Designing a minibinder against chorismate pyruvate-lyase

How can a helical binder grip a surface where greasy side chains lie among charges and exposed backbone? That is the problem posed by this site on chorismate pyruvate-lyase from Methanosarcinales, where strands meet helices and loops. Burying the nonpolar patches also means accommodating their polar neighbours.

Target sequence: MIFNSIRDLCLPLRICAVTDGSITYLLEAIFKGDVEVQTITQKVVKADEEAAKLLKIKREEPVNHREVTLAINNRVYVFAKSLSPINRMPPQMREELMQADIPIGKILRSNRLETRRDLLEIERTRTPQHFPCETLSRKYVIIHNDEILLWINEIFPIDDRWNPD

Starting binder, 67 residues: SEEEREFRRRFLEWLAAEIKEGIAEAAEYIEENKDDDGPDAKRILRLARAQLRKMRRRLAQVLALLQ

Predicted starting complex, target first:
Amino acid sequence: MIFNSIRDLCLPLRICAVTDGSITYLLEAIFKGDVEVQTITQKVVKADEEAAKLLKIKREEPVNHREVTLAINNRVYVFAKSLSPINRMPPQMREELMQADIPIGKILRSNRLETRRDLLEIERTRTPQHFPCETLSRKYVIIHNDEILLWINEIFPIDDRWNPD
Amino acid sequence: SEEEREFRRRFLEWLAAEIKEGIAEAAEYIEENKDDDGPDAKRILRLARAQLRKMRRRLAQVLALLQ
């Protein structure tokens, strides 16, 4: 079961693992600080077979590929990757979704976009390029108008940074 | 700590490599699609070029931290 793999994690990580809400707002509440988003890369790619399956689009459609970190007080808490089919982006929000250095959740909320988040996968793994320790990986989609607007993978380090003081 | 400082350096090195790869991929997309006159193609290319400029600025910042 998904929840058996997270049962022994500290409380803040268990909350991050299961939330249907914004990780950004959750981090700000936990650590009483502002989240700094740093965009590692953001680029347009043509959907390959895997991206087409993940997003339920045709191959070769343009996809915005974004990788960011979320940090508080110069400490990174989340590495996040997103794929978003550009043709499904609401026209008034396309520039924000493709250019702004702010969390996707805040963009969606500030534009009052009606969305649902569907959890696809939670697993414990190792991603040594992101963190030197074991990591928690979450994958989910954000649905708008019954279509996938974003596929997101969030990576969290499993270590003592989640117990601040 | 020394361990945290060493990981930060390795992370910045990884970051620079990721950004360099992203710059190459963005440049390739732009080159492959620069002559597309499709309905939204010019608008998407404008945004893709802006993304490339941002990545180049970000790479310079990361490299400065690694010096």

All structures and outcomes here are computer predictions, not measurements. Each design is made from, and compared with, the best so far, called the parent. Changes are always in the binder, whose first and second helices both face the site.

Design 1. Q: What follows from changing Asp40 to Asn, Ile44 to Val and Gln51 to Arg? In the second helix, Asp40 pairs with target Arg94, Ile44 touches target Ile86, and Gln51 hydrogen-bonds to target Asn64 and the backbone of Val44 and Met98. A: This is a far poorer predicted binder, with no reliable placement on the target. Losing Gln51's bonds may matter, but the three changes cannot be separated.

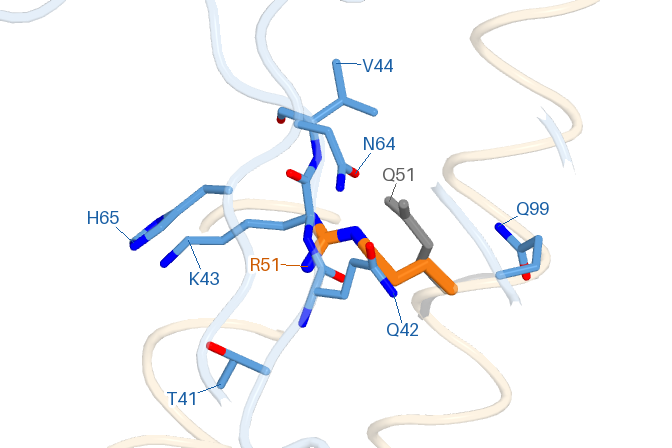
Gln51 to Arg, overlaid on the parent's pose near target Val44 and Asn64, with the old side chain gray, the new one orange and target residues blue. In every panel, a dashed line is a polar contact in that particular model; the description keeps to bonds found in a majority of the models.

Design 2. Q: Glu18, in the first helix, lies near the target's negative Glu67. What does Glu18 to Gln do? A: The modelled interface improves, and this becomes the parent. Gln18 only grazes target Ile40 and Thr41, so the likely gain is relief from charge repulsion, with an amide of similar size replacing the acid.

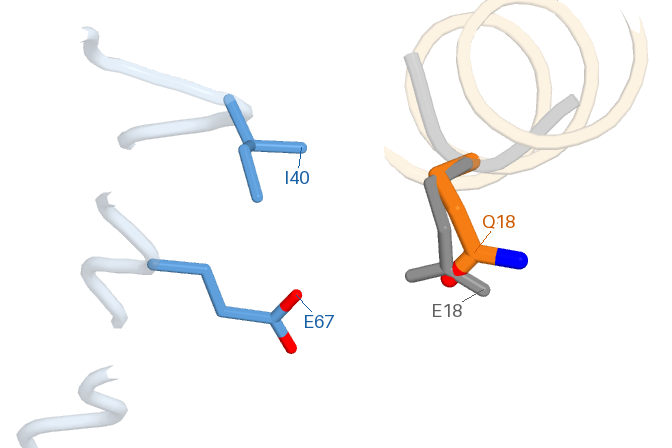
Glu18 to Gln, with target Ile40 and Glu67.

Design 3. Q: How does Leu47 to Phe fare? This second-helix leucine rests against target Arg94, Glu95, Met98 and Gln99, and its backbone hydrogen-bonds to Gln99. A: The design is predicted to bind much worse. Phe47 retains only Met98, while binder Glu25 and Gln51 lose their packing against target Lys43. The rigid ring may shift the binder's seating.

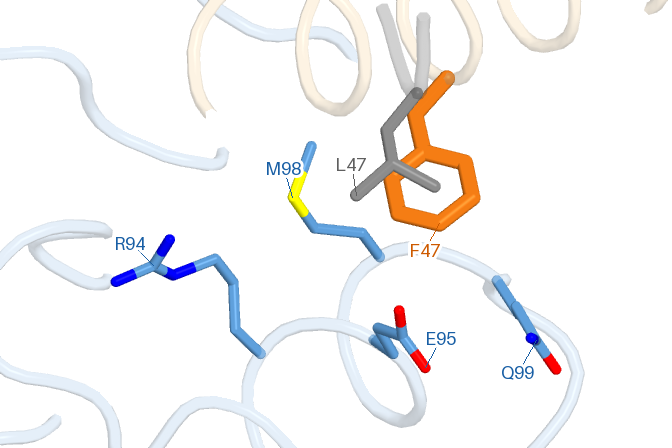
Leu47 to Phe, with target Arg94, Glu95, Met98 and Gln99.

Design 4. Q: Arg58, late in the second helix, touches target Thr39 and hydrogen-bonds to its backbone. What about Arg58 to Phe? A: The change is expected to hurt greatly, and no dependable bound arrangement emerges. A nonpolar ring probably suits this exposed strand backbone less well than a flexible, polar side chain.

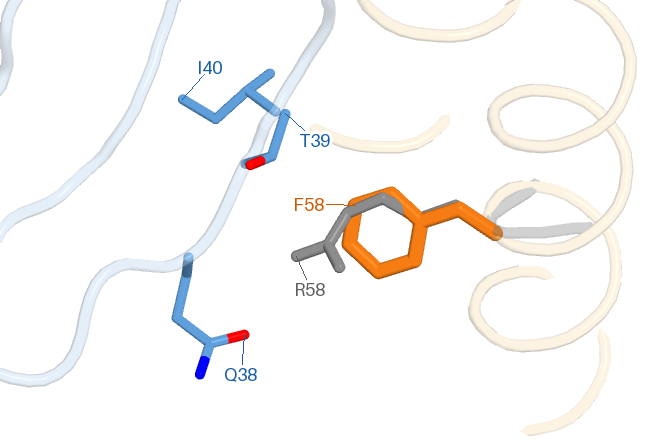
Arg58 to Phe, overlaid on the parent's pose near target Gln38, Thr39 and Ile40.

Design 5. Q: What happens with Glu25 to Asp, Tyr29 to Glu and Leu47 to Tyr? In the first helix, Glu25 forms a salt bridge with target Lys43 and Tyr29 covers target Val44, Val45, Lys46 and Pro62; Leu47 meets the helix bearing target Met98. A: The modelled interface deteriorates sharply, leaving the binder's position uncertain. Charge against the valines or bulk at 47 could each be responsible.

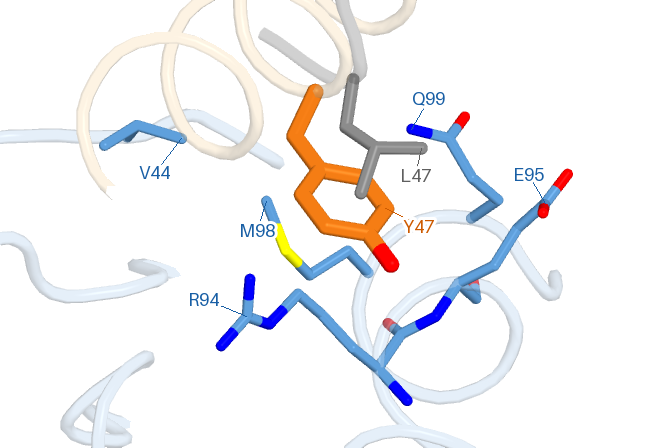
Leu47 to Tyr, overlaid on the parent's pose near target Val44, Arg94 and Met98.

Design 6. Q: What of Leu47 to Met, which puts an unbranched chain where leucine contacts target Arg94, Glu95, Met98 and Gln99? A: It gives a much poorer predicted binder. Met47 keeps Arg94 and Met98 and reaches target Val44 and Asn64, but several first-helix contacts slip. Shape and length seem to matter here beyond greasiness alone.

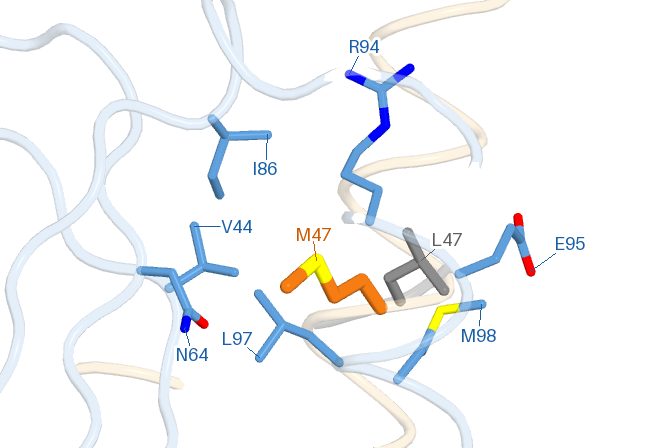
Leu47 to Met, with target Val44, Asn64, Arg94 and Met98.

Design 7. Q: Met55, in the second helix, lies against target Thr41 and Gln42. What is the effect of Met55 to Tyr? A: Predicted binding is far worse, and the model cannot settle on a complex. There may be too little room for a ring above this strand.

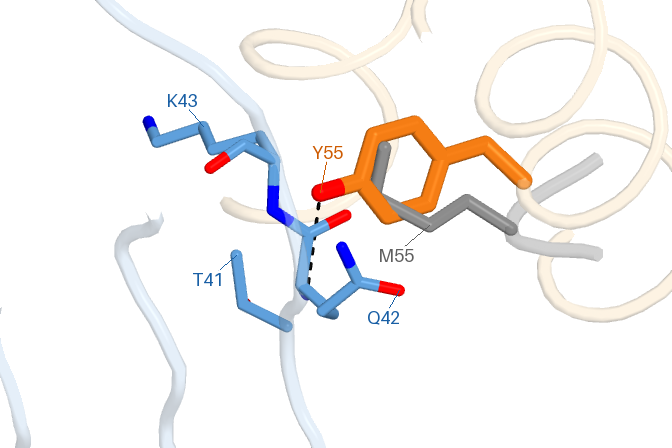
Met55 to Tyr, with target Thr41, Gln42 and Lys43.

Design 8. Q: And Ala48 to Leu, where the second helix touches target Val44 through a lone methyl group? A: This is expected to hurt badly, with no trustworthy docking. Leucine probably wedges apart surfaces that alanine lets approach closely.

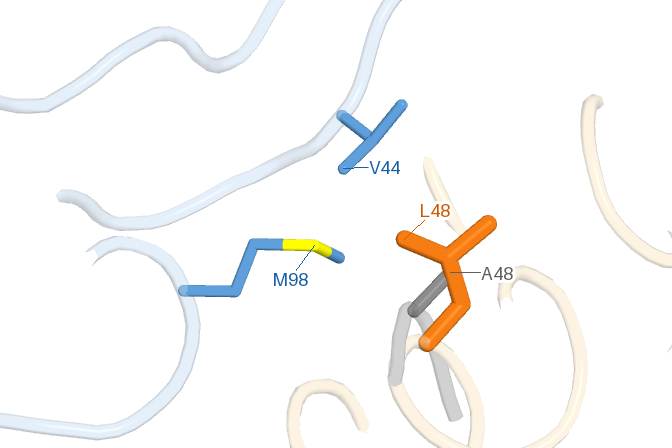
Ala48 to Leu, with target Val44 and Met98.

Design 9. Q: How do Ile19 to Met, Lys54 to Glu and Met55 to Ser fare together? Ile19 brushes target Ile40 and Thr41, Lys54 bonds to target Asp101 and the Gln99 backbone, and Met55 rests on target Thr41 and Gln42. A: The result is a better predicted binder, and all three changes pass into the new parent. Met19 skims target residues 38 to 40, Ser55 just reaches Gln42, and Glu54 has no lasting partner. Binder Arg58 loses its backbone bond to target Thr39 but now pairs with Asp101. The contacts do not explain the gain, and no single change can claim it.

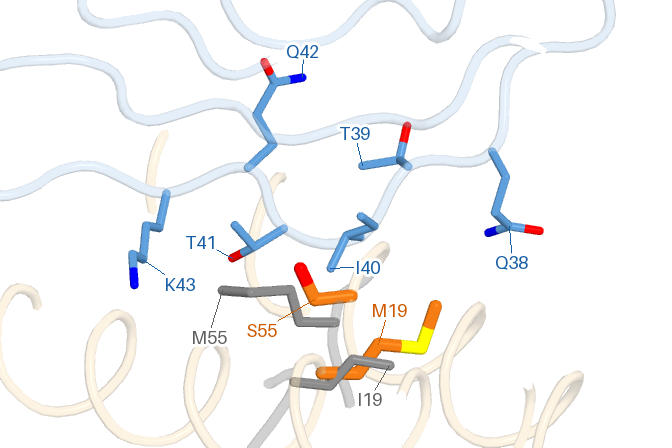
Met55 to Ser and Ile19 to Met, along the target strand from Gln38 to Lys43.

Design 10. Q: What comes of Glu25 to Asp, Arg43 to Gln and Arg58 to Phe? Glu25 pairs with target Lys43, binder Arg43 sits near the like-charged target Arg94, and Arg58 contacts target Thr39 and Asp101. A: The design is predicted to bind worse. Asp25 keeps its salt bridge, and Gln43 hydrogen-bonds to target Arg94, Glu95 and the Pro91 backbone. Phe58 still touches Thr39 but cannot pair with Asp101, a loss that may outweigh those gains.

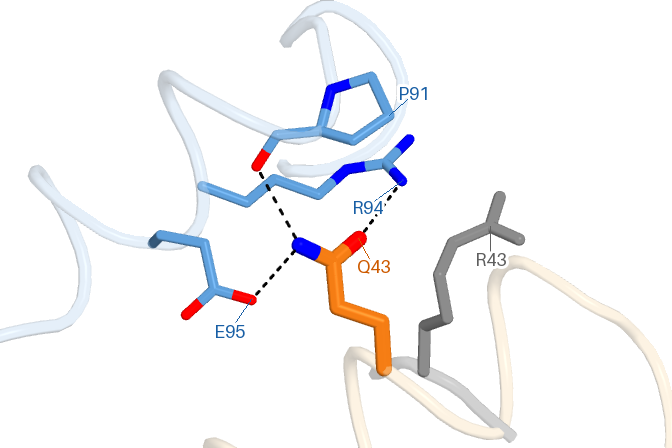
Arg43 to Gln, with target Pro91, Arg94 and Glu95.

Design 11. Q: Glu32, in the first helix, has no consistent target partner. What does Glu32 to Asp do? A: The modelled interface is essentially unchanged, and the parent stays. Asp32 also finds no partner, so shortening this acid probably makes little difference.

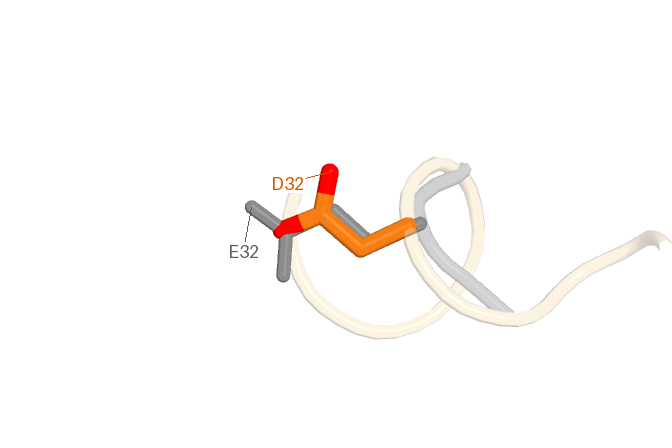
Glu32 to Asp, with no target residue near enough to draw.

Design 12. Q: What about Glu4 to Pro, Leu47 to Phe and Ser55 to Met? Glu4 makes no regular contact, Leu47 lies along target Arg94, Glu95, Met98 and Gln99, and Ser55 grazes target Gln42. A: The modelled interface deteriorates greatly. Pro4 stays clear, Met55 touches target Thr41, and Phe47 spreads to target Val44, Asn64 and Ile86. Binder Gln51 loses its bond to the target Met98 backbone, so the ring may gain contacts at a neighbour's expense, though the other changes could contribute.

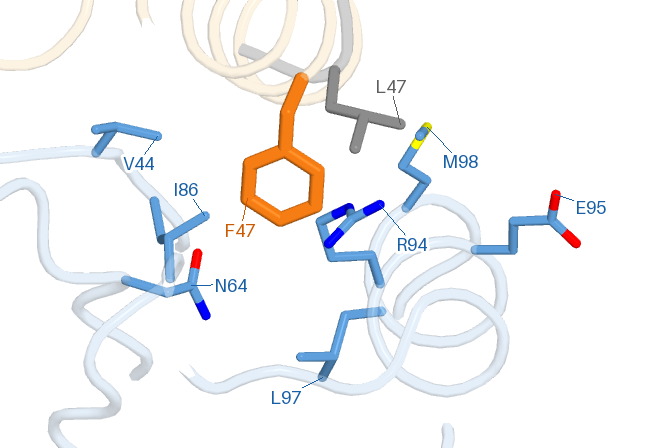
Leu47 to Phe, with target Val44, Asn64, Ile86 and Met98.

Design 13. Q: How does the binder respond to Leu15 to Lys, Glu25 to Gln and Glu54 to Tyr? Leu15 touches target Gln38 and Ile40, Glu25 pairs with target Lys43, and Glu54 is unengaged. A: It is predicted to bind far worse. Lys15 keeps only Ile40, Gln25 trades the salt bridge for a neutral hydrogen bond, and Tyr54 reaches target Thr39 and Asp101. Charge beside greasy Ile40 and the lost ion pair are both plausible costs.

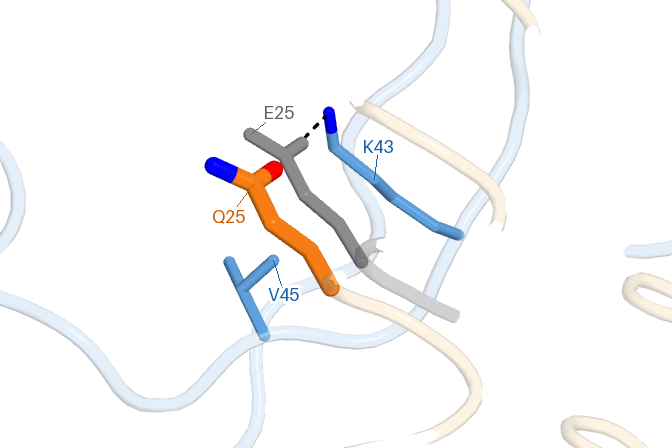
Glu25 to Gln, with target Lys43 and Val45.

Design 14. Q: What results from Asn33 to Gln, Leu47 to Phe and Ser55 to Gly? Asn33 and Ser55 lightly touch target Lys46 and Gln42 respectively, while Leu47 sits against the helix bearing target Met98. A: This is a poorer predicted binder. Gln33 settles against Lys46, Gly55 loses contact, and Phe47 reaches target Val44, Ile86 and Leu97. Binder Ile44 lets go of target Val44 and Ile86, again suggesting crowding by the ring, although glycine may also weaken the helix.

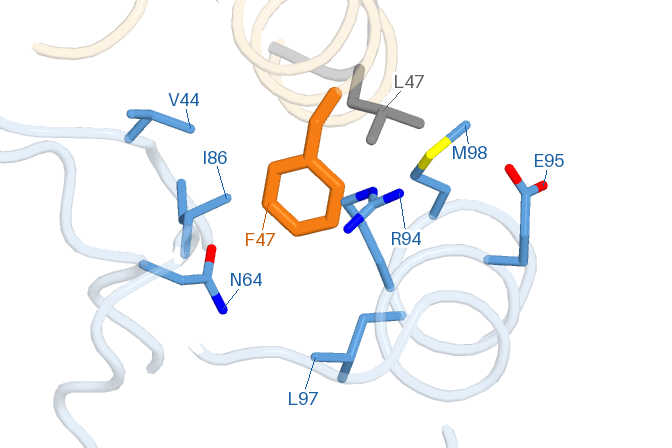
Leu47 to Phe, with target Val44, Ile86, Leu97 and Met98.

Design 15. Q: What do Ile44 to Glu, Gln51 to Phe and Arg58 to Gln bring? Ile44 nestles among target Val44, Pro62 and Ile86, Gln51 bonds to target Asn64 and nearby backbone, and Arg58 pairs with target Asp101. A: Together they are expected to hurt severely, and no credible complex forms in the model. Any could be to blame: an acid enters a nonpolar patch, a ring replaces a hydrogen-bonding amide, and a charge is removed.

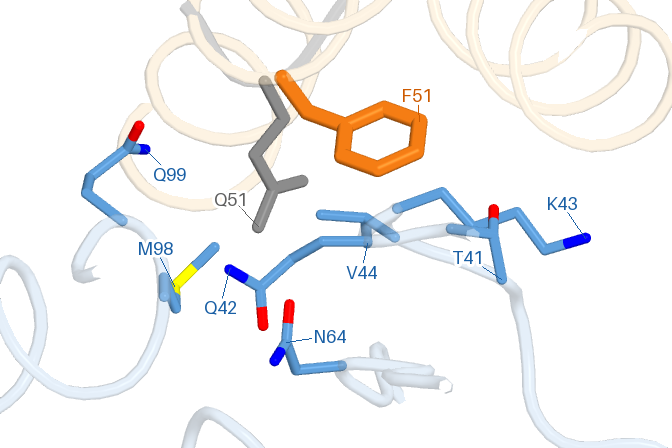
Gln51 to Phe, overlaid on the parent's pose near target Val44, Asn64 and Met98.

Design 16. Q: How do Gln18 to His, Glu25 to Asp and Leu47 to Pro compare? Gln18 now rests on target Ile40, Glu25 pairs with target Lys43, and Leu47 contacts target Arg94, Glu95, Met98 and Gln99. A: Predicted binding is about level, so the parent is kept. His18 hydrogen-bonds to target Glu67, Asp25 preserves the salt bridge, and Pro47 touches only Met98. Proline usually strains a helix, but its compactness may avoid crowding, or His18 may offset a loss.

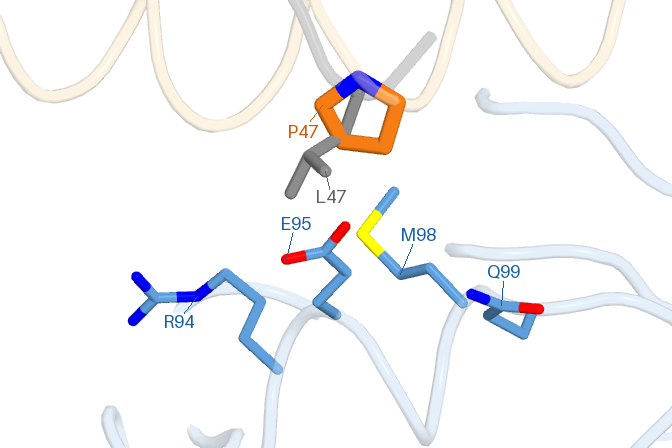
Leu47 to Pro, with target Arg94, Glu95, Met98 and Gln99.

Design 17. Q: What does Arg58 to Phe do alone in this parent, where the arginine touches target Thr39 and pairs with target Asp101? A: It makes a far poorer predicted binder that cannot be placed with confidence. As in design 4, these polar surroundings appear to favor arginine over a nonpolar ring.

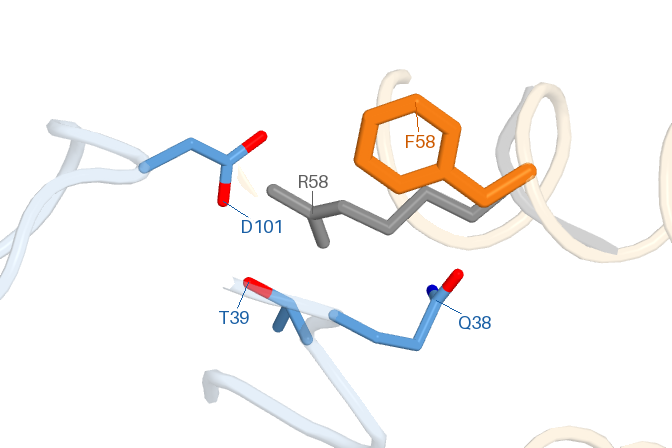
Arg58 to Phe, overlaid on the parent's pose near target Gln38, Thr39 and Asp101.

Design 18. Q: What follows from Met19 to Lys, Leu47 to Asn and Ala48 to Thr? Met19 skims target residues 38 to 40, Leu47 meets the helix bearing target Met98, and Ala48 touches target Val44. A: The modelled interface deteriorates drastically, with no convincing arrangement. Polarity at 47 or branching at 48 may disrupt close packing, but neither is separated from the new charge at 19.

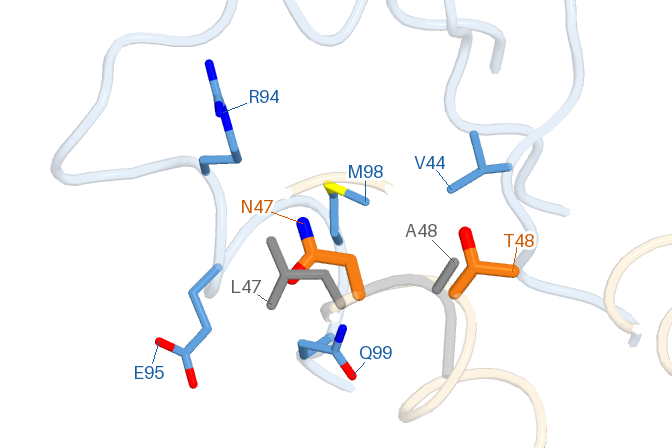
Leu47 to Asn and Ala48 to Thr, overlaid on the parent's pose near target Val44, Arg94 and Met98.

The best overall is design 9, carrying Glu18 to Gln, Ile19 to Met, Lys54 to Glu and Met55 to Ser. It is predicted to bind far better than the starting binder, and its interface is modelled with confidence.

Final sequence: SEEEREFRRRFLEWLAAQMKEGIAEAAEYIEENKDDDGPDAKRILRLARAQLRESRRRLAQVLALLQ

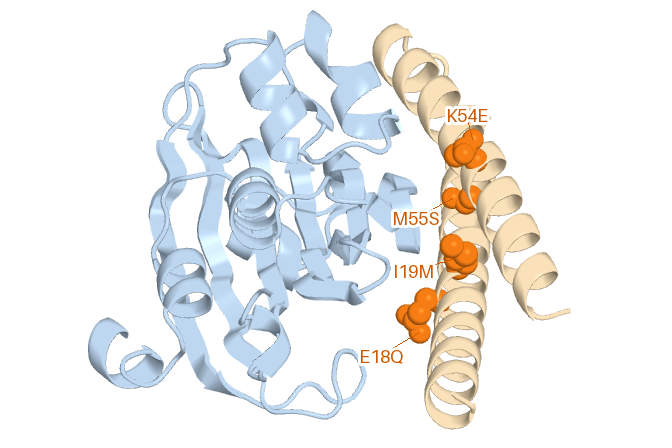
The final complex, with the target pale blue, the binder pale orange and side chains that differ from the start as orange spheres.

What does this target want from a binder? The predictions favor a closely fitted second helix: leucine at 47 against target Met98, a small alanine at 48 against target Val44, and arginine at 58 beside target Thr39 and Asp101. Nonpolar Ile44 and hydrogen-bonding Gln51 also carry the modelled interface, though they are changed only in combinations.

On the first helix, the predictions favor a neutral residue at 18, near target Glu67. The best design also keeps an acid at 25 for target Lys43, Tyr29 over target Val44 and Val45, and Trp14 and Leu15 around target Ile40, although none of these is tested alone.

The predictions argue against longer or aromatic side chains at 47, bulk at 48, and rings at 55 or 58. Here, preserving the close fit and avoiding repulsion appear to count for more than adding contacts.